Target, a 3-hydroxylacyl-ACP dehydratase from Gammaproteobacteria: MLARSLEGDELYTLLPHGGDMRLIEKVVDWDETKIQCQTSSHRNSDNPLRSNGRLSAVHAAEYGAQTMALHGGLLARQSGQQQPGGYLVSLRGVKLHIRYLDELDAPLQIQATQLLADSGNMLYDFVLKTESVLVAEGRAAVIVHSEQNQ

Starting minibinder, 69 residues: QSAKLRLLAKKVFYDMLEKQAEENGGVVDADPDPFFENQTPEQLIAALETLKGSPAAEEYIAEAEELAQ

In silico complex, binder last:
Amino acid sequence: MLARSLEGDELYTLLPHGGDMRLIEKVVDWDETKIQCQTSSHRNSDNPLRSNGRLSAVHAAEYGAQTMALHGGLLARQSGQQQPGGYLVSLRGVKLHIRYLDELDAPLQIQATQLLADSGNMLYDFVLKTESVLVAEGRAAVIVHSEQNQ
Amino acid sequence: QSAKLRLLAKKVFYDMLEKQAEENGGVVDADPDPFFENQTPEQLIAALETLKGSPAAEEYIAEAEELAQ
């Protein structure tokens, strides 16, 4: 189970630089199509996405995007390929079941399932939840472009 | 360019997304790439000046103008 977990510096090398915007704290498990992450950064009062002290649930999309970026980075490393830089290009059918993430006391769990991967274009379904609350779910497309890291 | 400007632009996007969610019962669809990809601060300022009621957009404009001096 935990043979594929990551946290700390190893995890942070797979995300774009940006200190305070490193929202994901742990990869719990992953395989060729799936990744599960965990974080409590929604509880941090210094979270840079907070506005007027609140962390809107729309930011579930950012948690999803970083989880997908981690998955893409892990797949590239497993294949001996250059770690891709990537960005979110579409959100489809994203349903927000709560209004504010900062109201959640428990850690966030983020699950992403890769549905398609073709020439740097990836399609994922994702779910955000806690142990007891469904927070958000939806579909996202990510594109990777090696020049984006420059 | 500026990490602060990039964060502010991202906040503007999510402010717009939150308005959509309020209008559509918690459901959102978006194409974030065209809003933020490859735009200069000057281009973003011009686009953001047409957006009213977004505190993040107003903050972005103010910060971009300060950096341009």
């Amino acid at each position: 189970m935990l043979a594929r977990s990551l946290e700390g510096d190893e995890l942070y090398t797979l995300l774009p630089h940006g200190g305070d915007m490193r929202l994901i704290e742990k990869v719990v498990d992953w395989d060729e199509t799936k990744i599960q992450c965990q974080t409590s950064s929604h509880r941090n009062s210094d979270n840079p996405l907070r506005s007027n002290g609140r962390l809107s649930a729309v930011h579930a999309a950012e948690y999803g995007a970083q989880t997908m970026a981690l998955h893409g980075g892990l797949l590239a490393r497993q294949s001996g390929q250059q770690q891709p830089g990537g960005y979110l290009v579409s959100l489809r059918g994203v349903k927000l079941h709560i209004r504010y993430l900062d109201e959640l006391d428990a850690p966030l769990q983020i699950q992403a399932t890769q549905l398609l991967a073709d020439s740097g274009n990836m399609l994922y379904d994702f779910v955000l939840k806690t142990e007891s609350v469904l927070v958000a779910e939806g579909r996202a497309a990510v594109i990777v472009h090696s020049e984006q890291n420059q | 360019q500026s990490a602060k400007l990039r964060l502010l632009a991202k906040k503007v996007f999510y402010d717009m997304l939150e308005k959509q969610a309020e209008e559509n019962g918690g459901v959102v669809d978006a194409d974030p790439d065209p809003f933020f990809e490859n735009q200069t601060p000057e281009q973003l300022i011009a686009a953001l000046e047409t957006l009213k009621g977004s505190p993040a957009a107003e903050e972005y404009i103010a910060e971009a103008e300060e950096l341009a001096q």

The site on the target combined a helical patch (V58, H59, A61, E62), a strand running from Y87 to R92, and the surrounding loops. In the starting model, helix 1 of the binder lay across the helical patch, with its K10 and Y14 meeting target E62. The binder loop from G26 to D33 followed the target strand and its continuation to L96, making backbone hydrogen bonds along the way.

All structures and effects on binding here were computed, so they are plausible estimates from a model rather than measurements. Each design was made from, and compared with, the best one up to that point, called the reference. Swaps always refer to binder residues.

## Design 1: L7W/Y14S/P32Y

The triple swap L7W/Y14S/P32Y ranked far worse than the starting design. In helix 1, L7 had rested on target M21, while Y14 had lain against target V58, H59 and E62 and hydrogen-bonded to both the side chain and backbone of E62. In the loop, P32 had touched target L88 and V89.

The variant could not be placed reliably on the target, so its contacts were unknown. Serine is too short to replace a tyrosine ring, and the two new aromatics may have crowded their surroundings, but the three effects could not be separated.

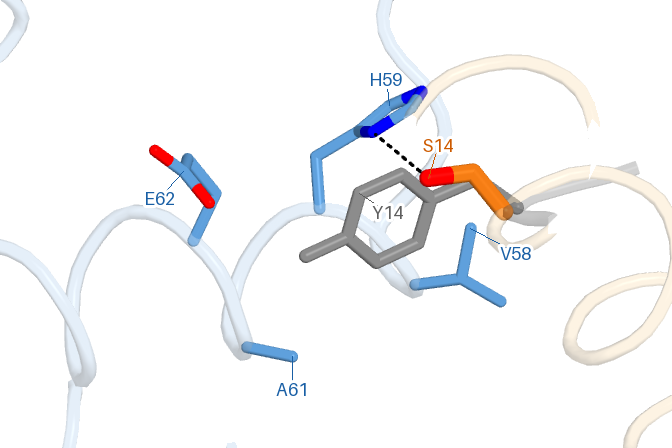
Y14S with target V58, H59, A61 and E62; close-ups show the old side chain in gray, the new one in orange and target residues in blue. In every panel, a dashed line is a polar contact in that particular model; a bond that most other predictions lack is treated as absent in the text.

## Design 2: D31L

Predicted affinity decreased with D31L. The loop aspartate had formed a salt bridge with target R92, and the leucine version gave no trustworthy model of the complex. A hydrophobic side chain cannot pair with arginine's charge, and it may also have suited this stretch of loop poorly. The starting design remained the reference.

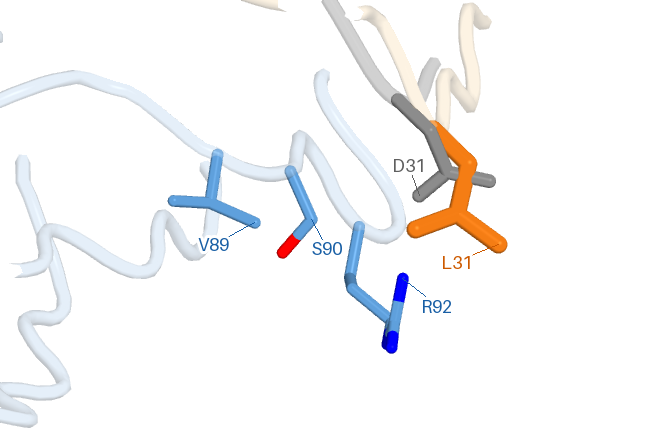
D31L with target V89, S90 and R92.

## Design 3: V27E/D33F/Q43N

With V27E/D33F/Q43N, the modelled interaction got stronger. In the loop, V27 had only grazed target V94 and K95, whereas E27 settled against K95, placing an acid beside a base. F33 kept the contacts that D33 had made with target Y87 and V89 and added a backbone hydrogen bond to target L88. Position 43, in helix 2, had no lasting contact in either form.

Elsewhere, binder P32 gained contact with target L91, while binder K11 and E18 lost their hydrogen bonds to target P48 and S56, respectively. A phenyl ring plausibly suited tyrosine and valine neighbours better than a carboxylate, although no single swap could take the credit. All three were carried forward in the new reference.

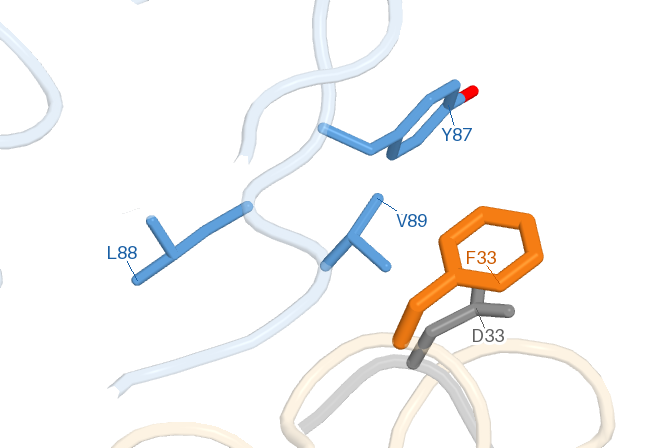
D33F beside target Y87, L88 and V89.

## Design 4: Y14L/E18Q/V28E

Y14L/E18Q/V28E was predicted to be severely damaging. In the reference, Y14 had fitted among target V58, H59, A61 and E62, and E18, one helical turn along, had leaned on V58. Loop residue V28 had met target V94 through both packing and a backbone hydrogen bond.

No dependable binding pose emerged for the variant. Losing the tyrosine's ring and hydroxyl was a likely cost, as was putting a charge beside a hydrophobic target residue, though this design alone could not apportion the damage.

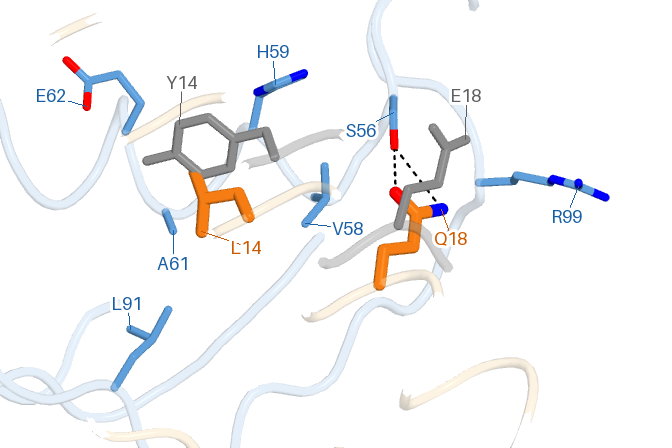
Y14L/E18Q with target residues including S56, V58, H59, A61 and E62.

## Design 5: S54R

The single swap S54R produced a large increase in predicted affinity. Position 54 sat in the loop before helix 3, and neither serine nor arginine made a persistent contact with the target, so the contacts did not explain the gain. An effect on the binder's own conformation or on longer-range electrostatics was possible but unproven. This design became the reference.

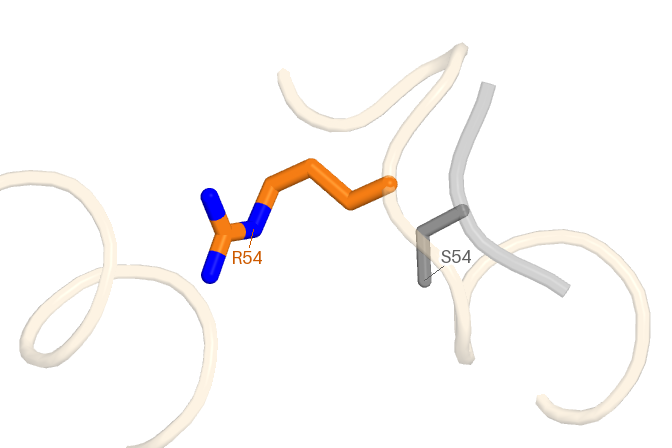
S54R, with no target residue near enough to be drawn.

## Design 6: Y60F

Y60F left the ranking essentially unchanged. The tyrosine, in helix 3, had only brushed target S51, and phenylalanine had no regular contact with the target. The hydroxyl therefore seemed dispensable as long as the ring stayed. The reference kept Y60.

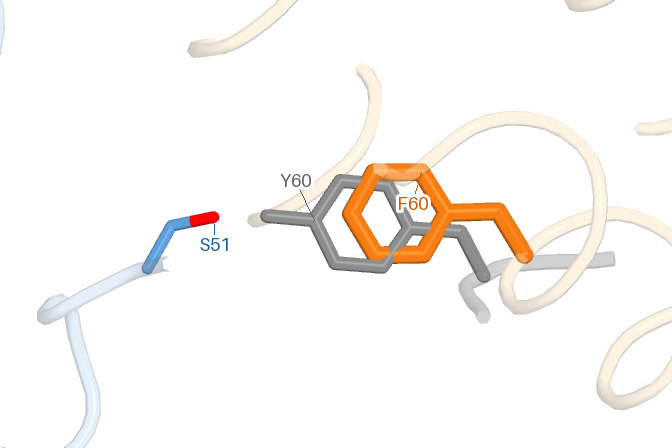
Y60F near target S51.

## Design 7: V28I

V28I was predicted to be tolerated, with no real gain. Like valine, isoleucine lay against target V94 and kept the backbone hydrogen bond to it. Both side chains are hydrophobic and beta-branched, which suits an extended backbone, and the extra carbon found no new partner in this model. The swap was not retained.

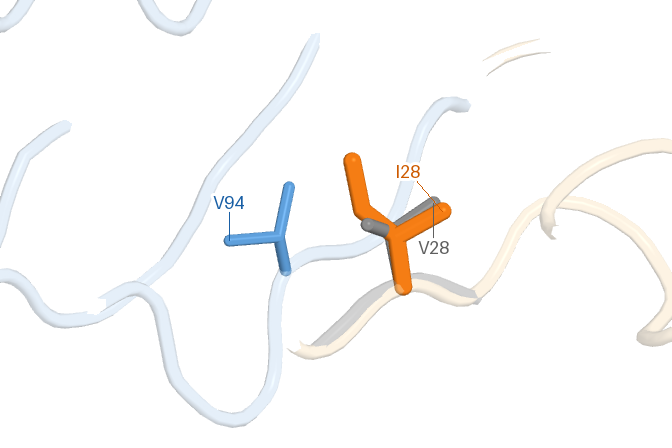
V28I next to target V94.

## Design 8: F33P

The design carrying F33P ranked about level with the reference. F33 had touched target Y87, V89 and I143 and formed a backbone hydrogen bond with target L88. Proline, which has no backbone NH to donate, held none of these contacts, and binder P32 also lost its contact with target L91.

The contacts did not account for the neutral result. Proline's rigidity may have offset the losses, or this end of the loop may have contributed less than it appeared to. F33 stayed in the reference.

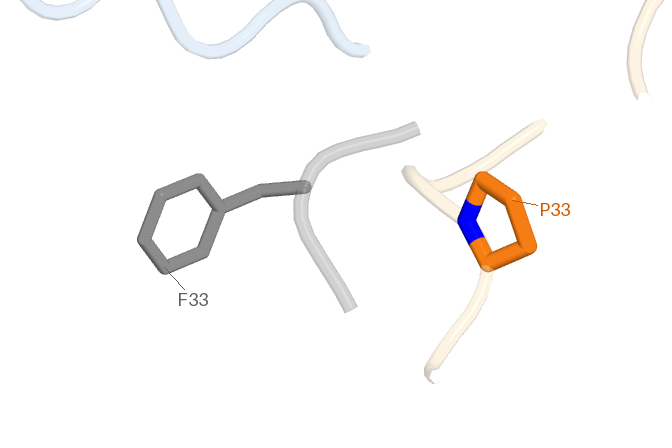
F33P, with the old binder laid onto the new pose and no target residue close enough to draw.

## Design 9: L17A/D31N

Predicted affinity held steady with L17A/D31N. Shortening L17 in helix 1 left only a marginal contact with target V58. N31 gave up the salt bridge to target R92 and merely skimmed target V89 and S90. Binder F13 gained contact with target L91, while binder D29 and A30 stopped packing against target R92 and L91, respectively.

Set beside D31L, this suggested that position 31 could do without its charge if it stayed small and polar, although compensation between the two swaps could not be excluded. Neither was carried forward.

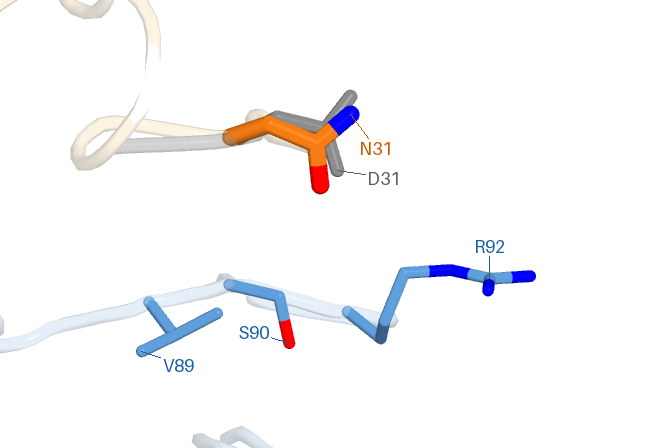
D31N with target V89, S90 and R92.

## Design 10: V28Y

V28Y made the modelled interaction neither stronger nor weaker. The tyrosine preserved the packing and backbone hydrogen bond with target V94, reached further to target V58 and L96, and hydrogen-bonded to the V58 backbone. Binder E27 also picked up contact with target K95.

In exchange, binder L17 lost its hold on target V58, and binder F33 on target V89. Position 28 evidently had room for a large ring, but gains and losses may have cancelled. Valine was kept.

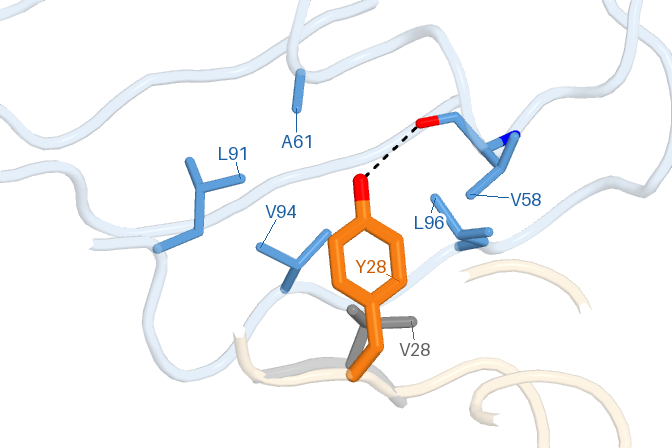
V28Y among target V58, A61, L91, V94 and L96.

## Design 11: D15L/F36L

The pair D15L/F36L was predicted to be advantageous. Neither position 15 in helix 1 nor position 36 in the loop engaged the target consistently, before or after. The differences appeared elsewhere, as binder F13, E27 and E37 gained contacts with target L91, K95 and Y87, respectively.

Leucine favors a helix more than aspartate does, and the swaps may have adjusted how the helix and loop were presented. Any such effect was indirect and could not be assigned to one swap. Both entered the reference.

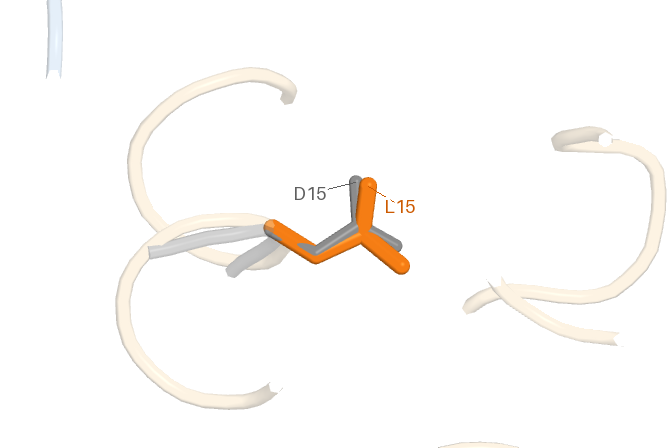
D15L, with no target residue within drawing distance.

## Design 12: E37V/R54K/A56D

E37V/R54K/A56D ranked worse than the new reference. In the loop, V37 still lay against target Y87 as the glutamate had, and K54, like arginine, had no stable target partner. In helix 3, A56 had been at the edge of contact with target S51 and N52, and D56 formed a hydrogen bond to S51. Binder E27 lost its contact with target K95.

The added hydrogen bond was not enough to make the combination favorable. Replacing R54 or partly shielding an aspartate from water might have carried a cost, but neither was tested alone here.

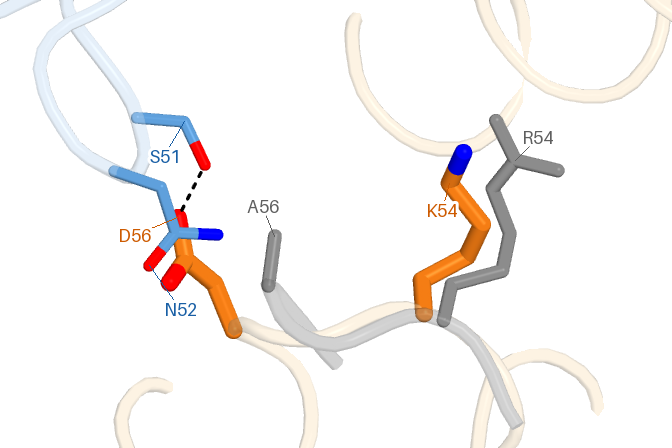
R54K/A56D with target S51 and N52.

## Design 13: Y14L

On its own, Y14L sharply decreased predicted affinity. Leucine retained contact with target H59 but lost the tyrosine's contacts with target V58, A61 and E62, including the hydrogen bonds to E62. Binder L7 and F13 also came away from target M21 and L91, suggesting that helix 1 as a whole sat less well.

This isolated Y14 as a key position, consistent with the poor results of designs 1 and 4. Hydrophobic bulk alone appeared insufficient where tyrosine offered both a flat ring and a hydroxyl.

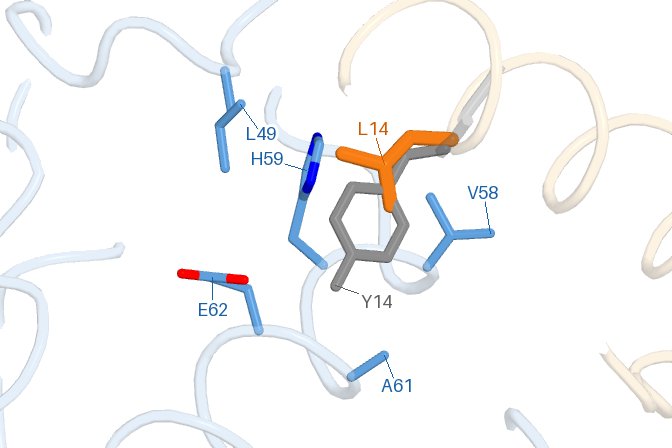
Y14L with target L49, V58, H59, A61 and E62.

## Design 14: L36F/R54G/A56D

The modelled interaction got weaker with L36F/R54G/A56D. Loop positions 36 and 54 remained without sustained target contacts, while D56 hydrogen-bonded to target S51 and N52, which alanine had hardly reached. Binder E37 lost its contact with target Y87.

This design undid part of design 11 and removed the arginine gained in design 5, and either could have mattered. As in design 12, A56D arrived together with the loss of R54, so its own effect stayed unknown.

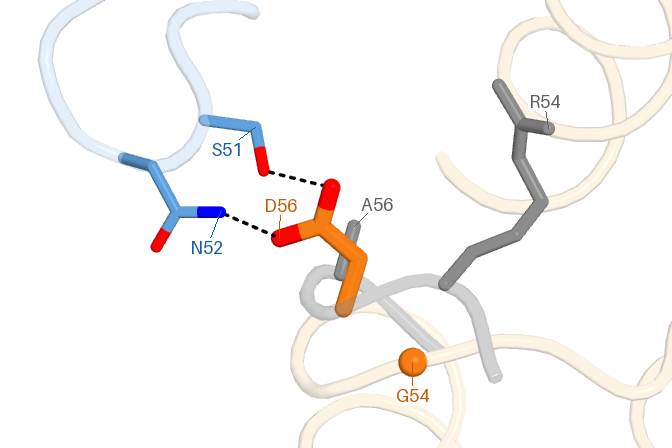
R54G/A56D with target S51 and N52.

## Design 15: Y60T

Y60T was predicted to be damaging. Threonine lost the tyrosine's faint contact with target S51, but phenylalanine had lost it too without penalty. The likelier explanation lay within the binder, where an aromatic ring may have supported helix 3 in a way that a small, beta-branched residue could not.

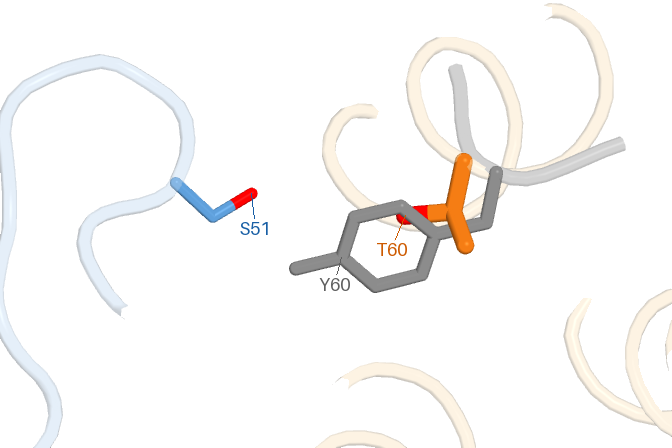
Y60T near target S51.

## Design 16: K10N

With K10N, the design ranked far worse. From helix 1, the lysine had lain along target E62, formed a salt bridge with it and hydrogen-bonded to target H17. Asparagine made only glancing contact with target M21 and E62, and binder F13 lost its contact with target L91. Being shorter and neutral, asparagine probably lacked both the reach and the charge that this acidic spot favored.

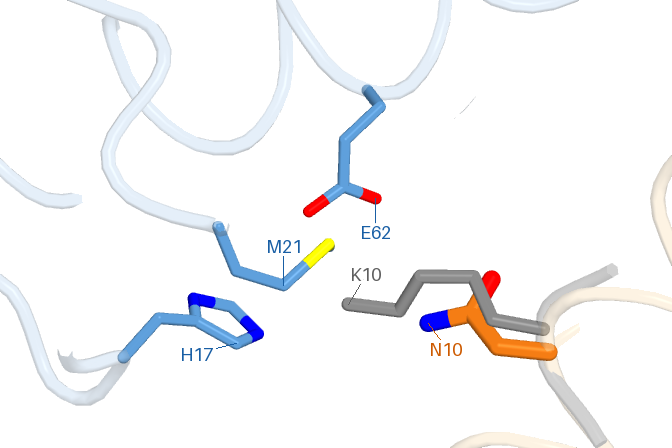
K10N with target H17, M21 and E62.

## Design 17: V28I/D31N

V28I/D31N brought no appreciable change in predicted affinity. I28 kept the packing and backbone hydrogen bond with target V94 and this time also reached target V58 and L96. N31 again traded the salt bridge with target R92 for slight contact with target V89 and S90. Binder F13 and F33 lost contacts with target L91 and V89, respectively.

The result agreed with designs 7 and 9, suggesting that both loop positions accepted conservative swaps. Neither swap was adopted.

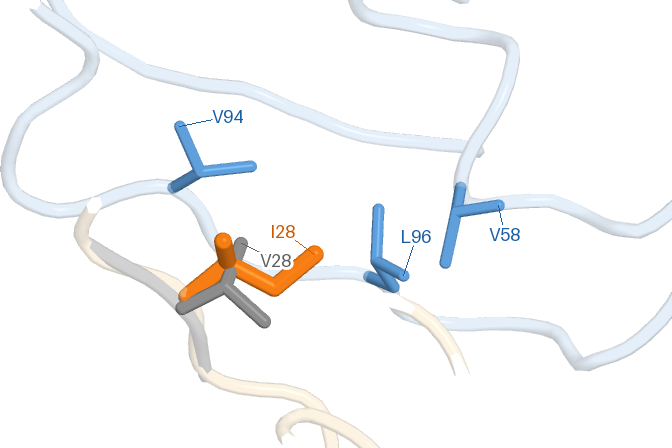
V28I with target V58, V94 and L96.

## The best design and what the target favors

Design 11 was the best overall and ranked far better than the start, with a confidently predicted interface. It carried D15L/V27E/D33F/F36L/Q43N/S54R.

Final sequence: QSAKLRLLAKKVFYLMLEKQAEENGGEVDADPFPFLENQTPENLIAALETLKGRPAAEEYIAEAEELAQ

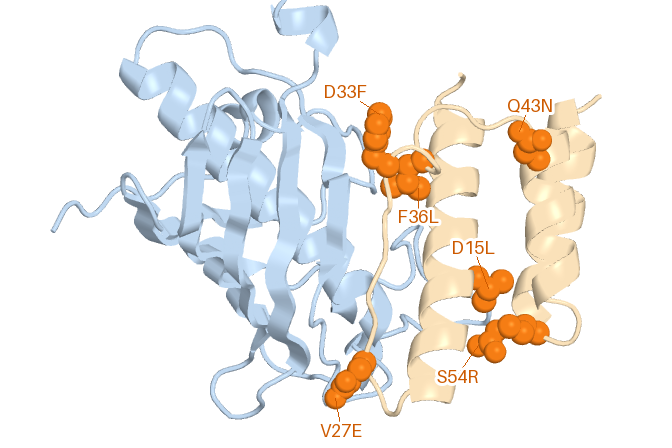
The whole final complex, with the target in pale blue, the binder in pale orange and side chains that differ from the start as orange spheres.

The predictions favored a binder anchored on target E62 and its neighbours by a long, positive side chain at position 10 and a tyrosine at position 14. Binder L7, F13 and L17 added hydrophobic contacts around that pair, and binder E22 paired with target R99. The loop formed the other half of the interface, with backbone hydrogen bonds from binder G26, V28, A30 and F33 to target L96, V94, L91 and L88, respectively.

Loop side chains had more freedom in the models: valine, isoleucine or tyrosine served at 28, aspartate or asparagine at 31, and phenylalanine or proline at 33. Outside the main interface, the predictions favored arginine at 54, an aromatic ring at 60, and leucines at 15 and 36 taken together. They argued against shortening K10 to a neutral residue, removing the ring at 14 or 60, and placing leucine at 31. Extra contacts alone were a poor guide to predicted affinity.